The target is the bifunctional ornithine acetyltransferase/N-acetylglutamate synthase from a Chloroflexota bacterium.

Target sequence: MITVRVGGAASHSEASLAARSVASSSLVKTAIHGGDPNWGRIVCALGYSGAEMAIDRLHLSIGGMVVFERGGGVEVDLGAVRHAFEQPEIEIVATLGIGDGIAEAWGCDLSEEYVRINADYTT

Starting nanobody, numbered sequentially: QVQLVESGGGSAQPGGSLRLSCAVSGSLSYVMIMGWFRQAPGKQRELVARIYTGNGDTNYADSVKGRFTISRDNGWNTVYLQSNSLKPEDSAVYYCNVVDFSRDDSSNYRYWGQGTQVTVSS

Predicted structure:
């Protein structure tokens, strides 16, 4: 399960847009499932959300590890990442730095079970 | 049971300084934002300053930029507001505020102190 927490949005409504966009992104879920702390996919989902954001104020953590800070990606220990991403619950925290709006959203990661169920459909 | 206790309020002359403190205690899950708001009589509560715990970045209301500084202790148990060059228009009740994600109540992530009065003589 992926929990997405957004803080520092311009409003609660914008925080909700951002949190839901990240939580529903199949690219983010795929990266998390593969043990890849791909901050680029999260930034893309935030930009896609319609919420106001400023790259130079953005702070991202995944599984308690900072992956993006002040306009750039942060180097992480991949071994620690793999341990964190093997947990049943994974937390993504995005601080937008715009205001005080907050929200959270939840998504299922693309587990092997989930992928098998979807692959049984014709599309 | 989260408690926020403000202190350091009082009276000041124009151009004076006050340092406000807010002690934060209780069961907190994930504090994202700490801040100070103020409310003058007959006005809406307005932001003064906030600090984001993730990266330490700060926001200030335009009316206090360059005069007020928000800071915190290393453990994020206390947030401070150093209020310099005070003006009569800074007179208000100042409220400490914490934004914390709670797993059991998504309707209110914000906690407020009881407020401390700041009065600047005209």
């Amino acid at each position: 399960m992926i929990t997405v927490r957004v803080g520092g949005a311009a409003s609660h409504s914008e925080a909700s847009l951002a949190a839901r966009s990240v939580a529903s992104s199949s690219l983010v879920k795929t990266a998390i499932h593969g043990g890849d702390p791909n901050w680029g996919r999260i930034v893309c989902a935030l930009g896609y959300s319609g919420a106001e954001m400023a790259i130079d104020r953005l702070h991202l953590s995944i599984g308690g590890m900072v992956v993006f800070e002040r306009g750039g990606g942060v180097e992480v220990d991949l071994g620690a990442v793999r341990h964190a991403f093997e947990q049943p619950e994974i937390e993504i925290v995005a601080t937008l730095g715009i205001g005080d709006g907050i929200a959270e959203a939840w998504g299922c990661d693309l587990s092997e079970e989930y992928v098998r169920i979807n692959a049984d459909y014709t599309t | 049971q989260v408690q926020l206790v403000e202190s350091g309020g009082g009276s000041a002359q124009p151009g004076g300084s006050l340092r406000l403190s807010c002690a934060v205690s209780g069961s907190l899950s994930y504090v994202m934002i700490m801040g100070w708001f103020r409310q003058a009589p007959g006005k809406q509560r307005e932001l003064v300053a906030r600090i984001y715990t993730g990266n330490g970045d700060t926001n200030y209301a335009d009316s206090v930029k360059g005069r007020f500084t928000i800071s915190r202790d290393n453990g994020w148990n206390t947030v401070y507001l150093q209020s310099n060059s005070l003006k009569p228009e800074d007179s208000a009740v100042y409220y400490c505020n914490v934004v914390d994600f709670s797993r059991d109540d998504s309707s209110n992530y914000r906690y407020w102190g009881q407020g401390t009065q700041v009065t600047v003589s005209s």

All structures and binding effects here are computed, and none of the designs has been made or measured.

What does R50→Q, in the binder's CDR2, do to the starting design?

Prediction: The candidate underperforms in silico. Glutamine is shorter than arginine and lacks its positive charge, but neither design can be placed reliably on the target, so contacts cannot explain the difference. The starting design remains the incumbent.

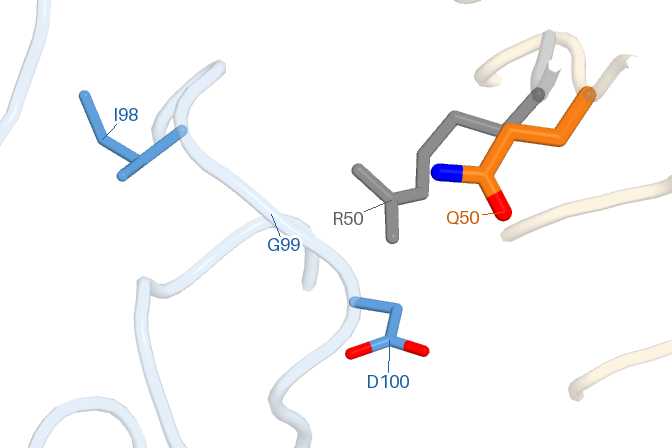
R50→Q beside target I98, G99 and D100, with the old side chain gray, the new one orange and target residues blue. Each close-up shows one of several predicted models, with close polar atoms joined by dashes; a bond that most other predictions lack is treated as absent in the text.

How does the design respond to G54→S, also in CDR2?

Prediction: The modelled interface improves. With glycine the complex has no dependable arrangement, whereas the serine rests against H59 on a target strand. A small side chain may both supply contact and restrain a flexible loop. This candidate becomes the incumbent.

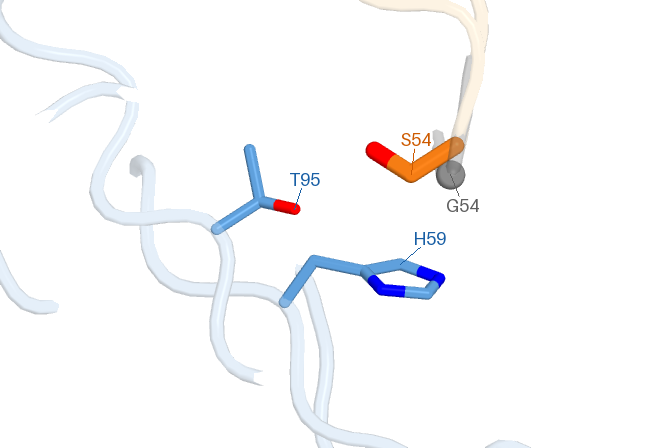
G54→S with target H59 and T95.

What follows from D57→T in the same loop?

Prediction: Predicted affinity falls sharply. The binder's D57 forms a salt bridge with R70 in a target loop, and with threonine no reliable binding mode emerges. A neutral hydroxyl is probably a poor replacement for the carboxylate opposite this arginine. D57 stays.

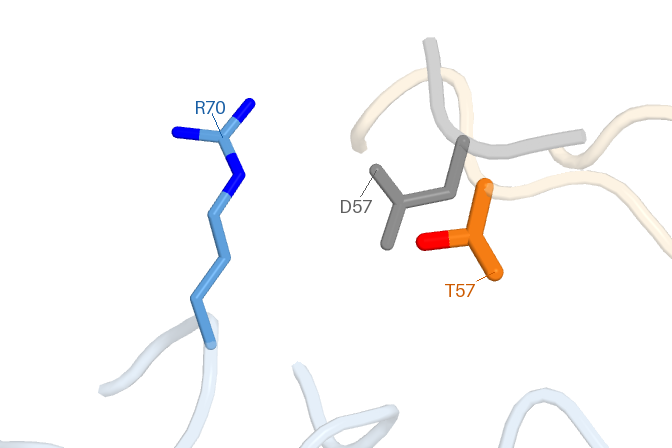
D57→T with target R70.

How does V99→A, in the binder's CDR3, compare with the incumbent?

Prediction: Predicted binding is stronger. Alanine lies against the target's strand residue I102, as valine does, and the binder gains packing in CDR1, where M32 meets target V93 and I33 meets target I102. Trimming the branched side chain may let these neighbours settle closer. A99 is carried forward.

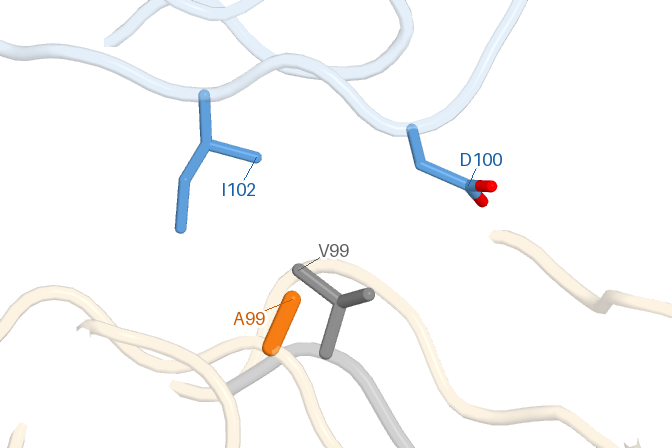
V99→A with target D100 and I102.

What happens with R110→M, further along CDR3?

Prediction: The modelled interface deteriorates severely. The binder's R110 both lies against the target's loop residue D100 and forms a salt bridge with it. Methionine is also long but has no charge, and the candidate's placement becomes uncertain, which suggests that the charge pairing matters. The incumbent keeps R110.

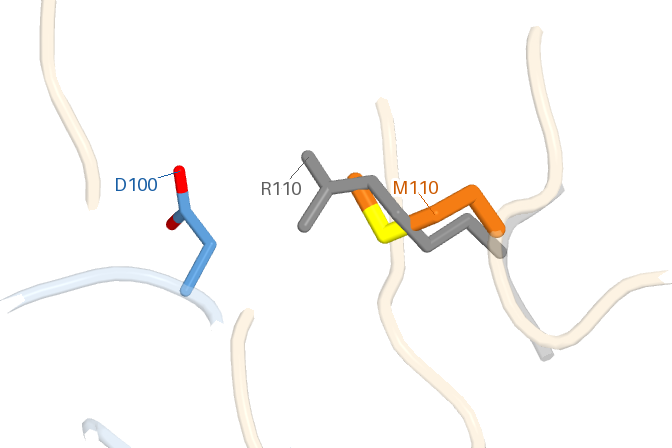
R110→M, laid onto the incumbent's pose, with target D100.

What is the effect of Y52→T in CDR2?

Prediction: This candidate underperforms in silico by a wide margin. The binder's Y52 covers target G8, T95 and G97 and hydrogen-bonds to the backbone of target G99. Glycines leave the backbone exposed, offering a surface that can suit a flat ring. Threonine probably cannot span it, and the model finds no convincing fit. The substitution is dropped.

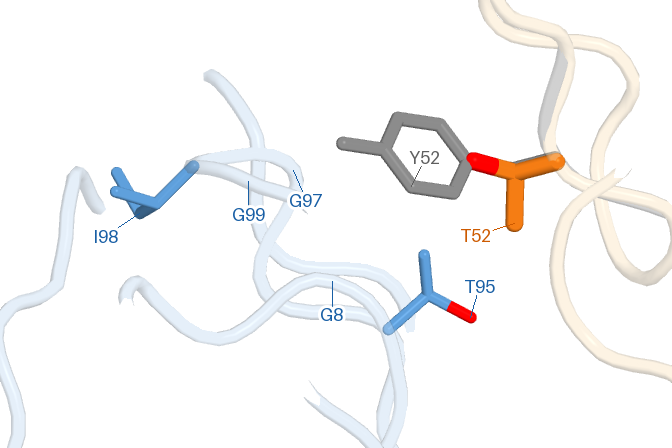
Y52→T, laid onto the incumbent's pose, with target G8, T95, G97, I98 and G99.

Where does F101→L, in CDR3, leave the design?

Prediction: Predicted affinity rises. Leucine, like phenylalanine, contacts the target's strand residues R5, I102, A103 and E104, so the visible changes lie elsewhere. The binder's Y30 gains a hydrogen bond to target E91, and its M32 gives up target V93 for R5 and V6. A smaller hydrophobic side chain may give CDR1 room to sit better. L101 joins the incumbent.

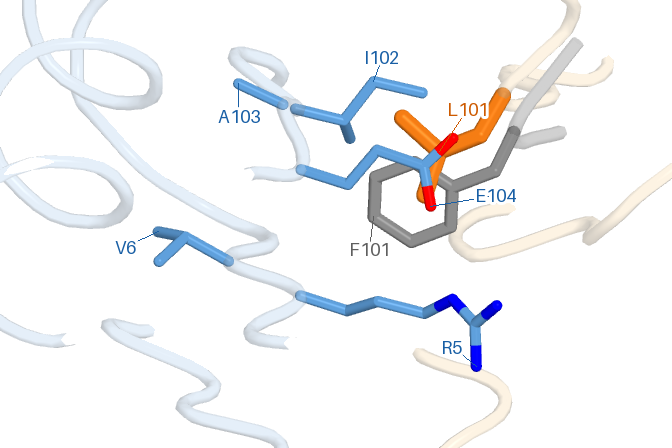
F101→L with target R5, V6, I102, A103 and E104.

What does S29→K change in CDR1?

Prediction: The candidate outperforms the incumbent in silico. The serine has no consistent contact with the target, while lysine forms a salt bridge with target E104. Its length and positive charge appear to bring an idle position into the interface. K29 is kept.

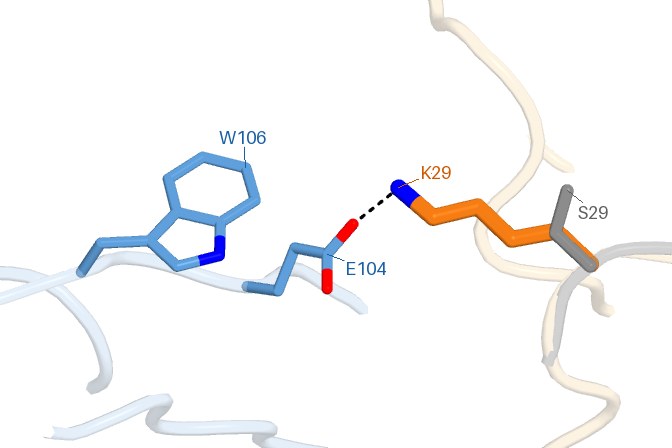
S29→K with target E104 and W106.

With K29 in place, how does L101→F fare?

Prediction: Predicted binding is weaker. Phenylalanine touches the same target residues as leucine, and the binder's N108 picks up contact with H12 on a target helix. However, binder Y30 loses its hydrogen bond to target E91, and binder M32 parts from target R5. This mirrors the earlier exchange and supports the idea that the ring's bulk disturbs CDR1. L101 remains.

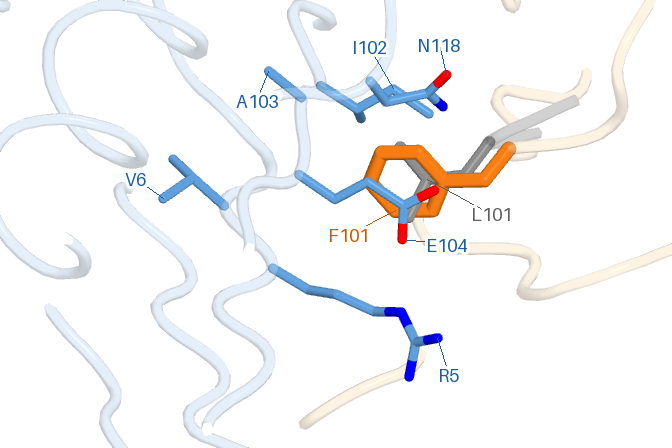
L101→F with target R5, V6, I102, A103, E104 and N118.

What comes of Y52→S in CDR2?

Prediction: Predicted affinity drops steeply. Serine only grazes target T95, the tyrosine's contacts with target G8, G97 and G99 disappear, and the binder shifts position. As with threonine, a hydroxyl seems insufficient without the ring's reach and surface. The incumbent stands.

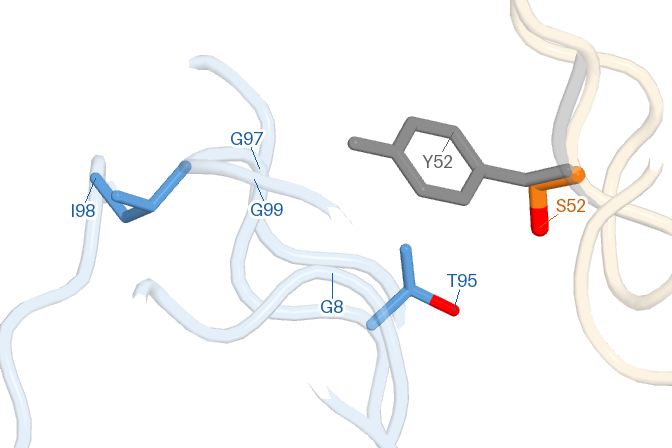
Y52→S with target G8, T95, G97, I98 and G99.

How does the interface take L101→Q in CDR3?

Prediction: The modelled interface deteriorates greatly. Glutamine still touches target I102, A103 and E104, and even adds a hydrogen bond to the A103 backbone. Yet it loses target R5, the binder moves, and binder Y30 no longer bonds to target E91. The new polar contact apparently cannot make up for leucine's hydrophobic fit, and L101 is retained.

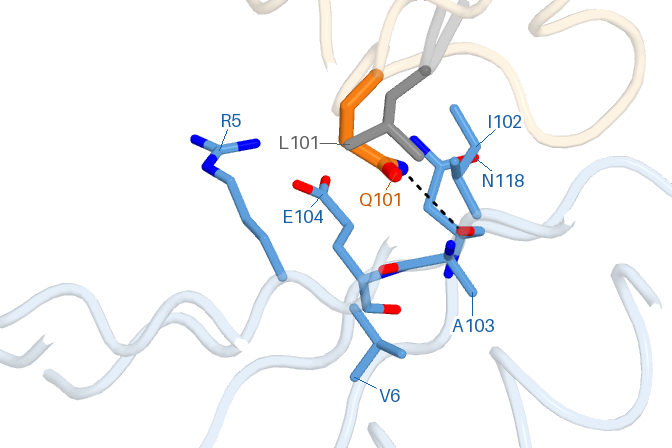
L101→Q with target R5, V6, I102, A103, E104 and N118.

What is the result of Y52→R in CDR2?

Prediction: Predicted binding is much weaker. Arginine is long and can donate hydrogen bonds, but it yields no trustworthy complex in place of the tyrosine that spans target G8, T95, G97 and G99. Taken with threonine and serine, this suggests that the patch favors an aromatic ring over small polar or flexible charged groups. Y52 stays.

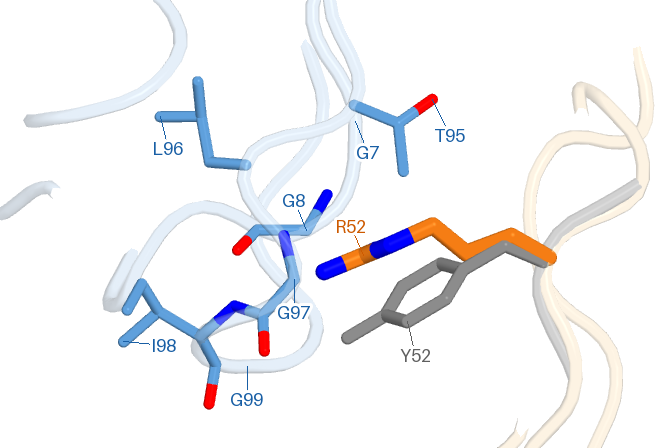
Y52→R, laid onto the incumbent's pose, with target G7, G8, T95, L96, G97, I98 and G99.

How does M32→Y, in CDR1, measure up?

Prediction: It underperforms badly in silico. The binder's M32 nestles against target R5, V6, G7 and I102, whereas the tyrosine candidate cannot be positioned with confidence. Methionine can bend to follow these strands, and a wide, rigid ring may not fit. The incumbent is unchanged.

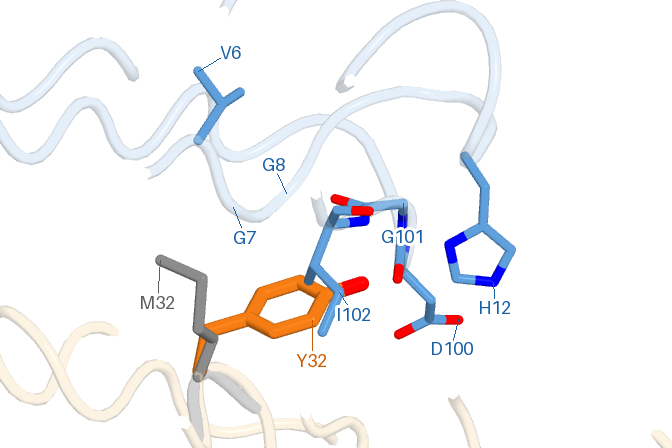
M32→Y, laid onto the incumbent's pose, with target V6, G7, G8, H12, D100, G101 and I102.

What does D100→N do in the binder's CDR3?

Prediction: Predicted affinity falls. Aspartate and asparagine alike only brush target I102, so direct contacts do not explain the result. The hydrogen bond between binder Y30 and target E91 is lost, hinting at an indirect effect on how the loops sit. The binder keeps its aspartate.

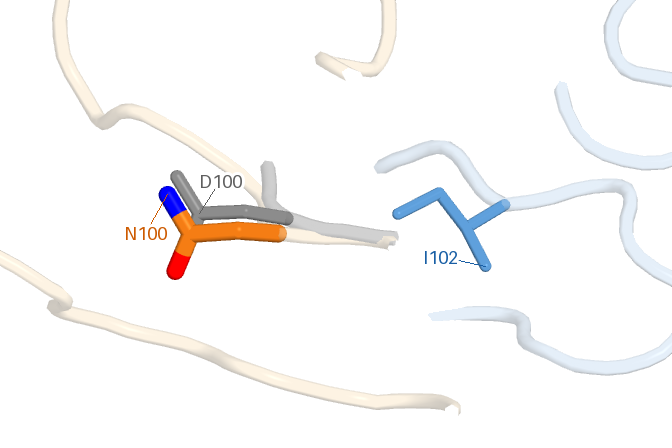
Binder D100→N with target I102.

And what of A99→V in the binder's CDR3?

Prediction: The modelled interface deteriorates markedly. Valine keeps alanine's contact with target I102, but other pairings break: binder Y30 with target E91, binder I33 with target I102, and binder R50 with target D100. As in the earlier comparison, the extra bulk seems to hold neighbouring loops away from the target. A99 is retained.

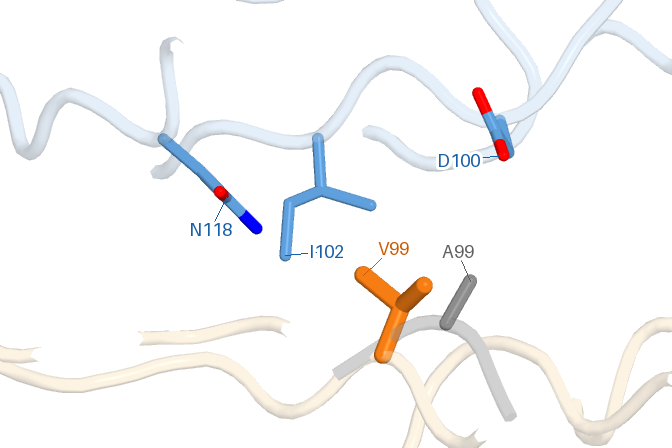
A99→V with target D100, I102 and N118.

The best design overall carries S29→K/G54→S/V99→A/F101→L. It far outperforms the starting nanobody in silico and has a confidently modelled interface.

Final sequence: QVQLVESGGGSAQPGGSLRLSCAVSGSLKYVMIMGWFRQAPGKQRELVARIYTSNGDTNYADSVKGRFTISRDNGWNTVYLQSNSLKPEDSAVYYCNVADLSRDDSSNYRYWGQGTQVTVSS

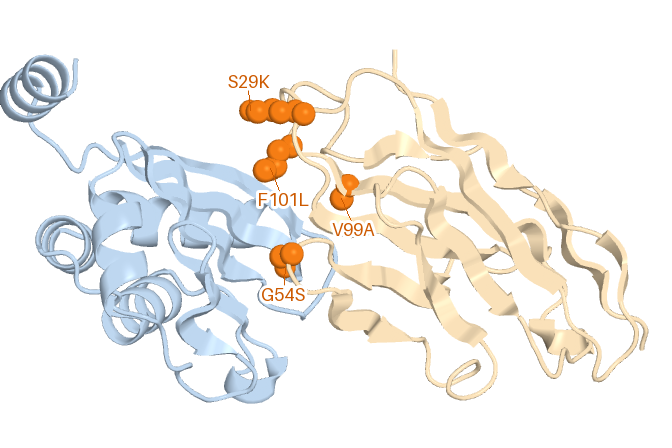
The whole final complex, with the target pale blue, the binder pale orange and the side chains that differ from the start as orange spheres.

For this target, the predictions favor close, modestly sized hydrophobic packing around its I102 and the neighbouring R5–G7 strand. On the binder, that means flexible methionine at 32, small alanine at 99 and leucine at 101, with I33 and Y109 also meeting target I102. The target's glycine-rich patch is best served, among the residues tried, by tyrosine at binder position 52. Nearby, a small polar serine at binder position 54 hydrogen-bonds to target T95 in the final model, while binder N55 takes up the contact with target H59.

Around this core, the predictions favor complementary charges: binder K29 opposite target E104, binder D57 opposite target R70, and binder R50 and R110 opposite target D100. The hydrogen bond from binder Y30 to target E91 is also worth preserving, since several weaker candidates lose it, although Y30 itself is never varied.

On the binder, the predictions argue against added bulk at 32, 99 or 101, polar glutamine at 101, trading away the ring at 52, and removing the charge at 50, 57, 100 or 110. They also favor judging a substitution across the whole interface, because a side chain can keep all its own contacts while its neighbours lose theirs.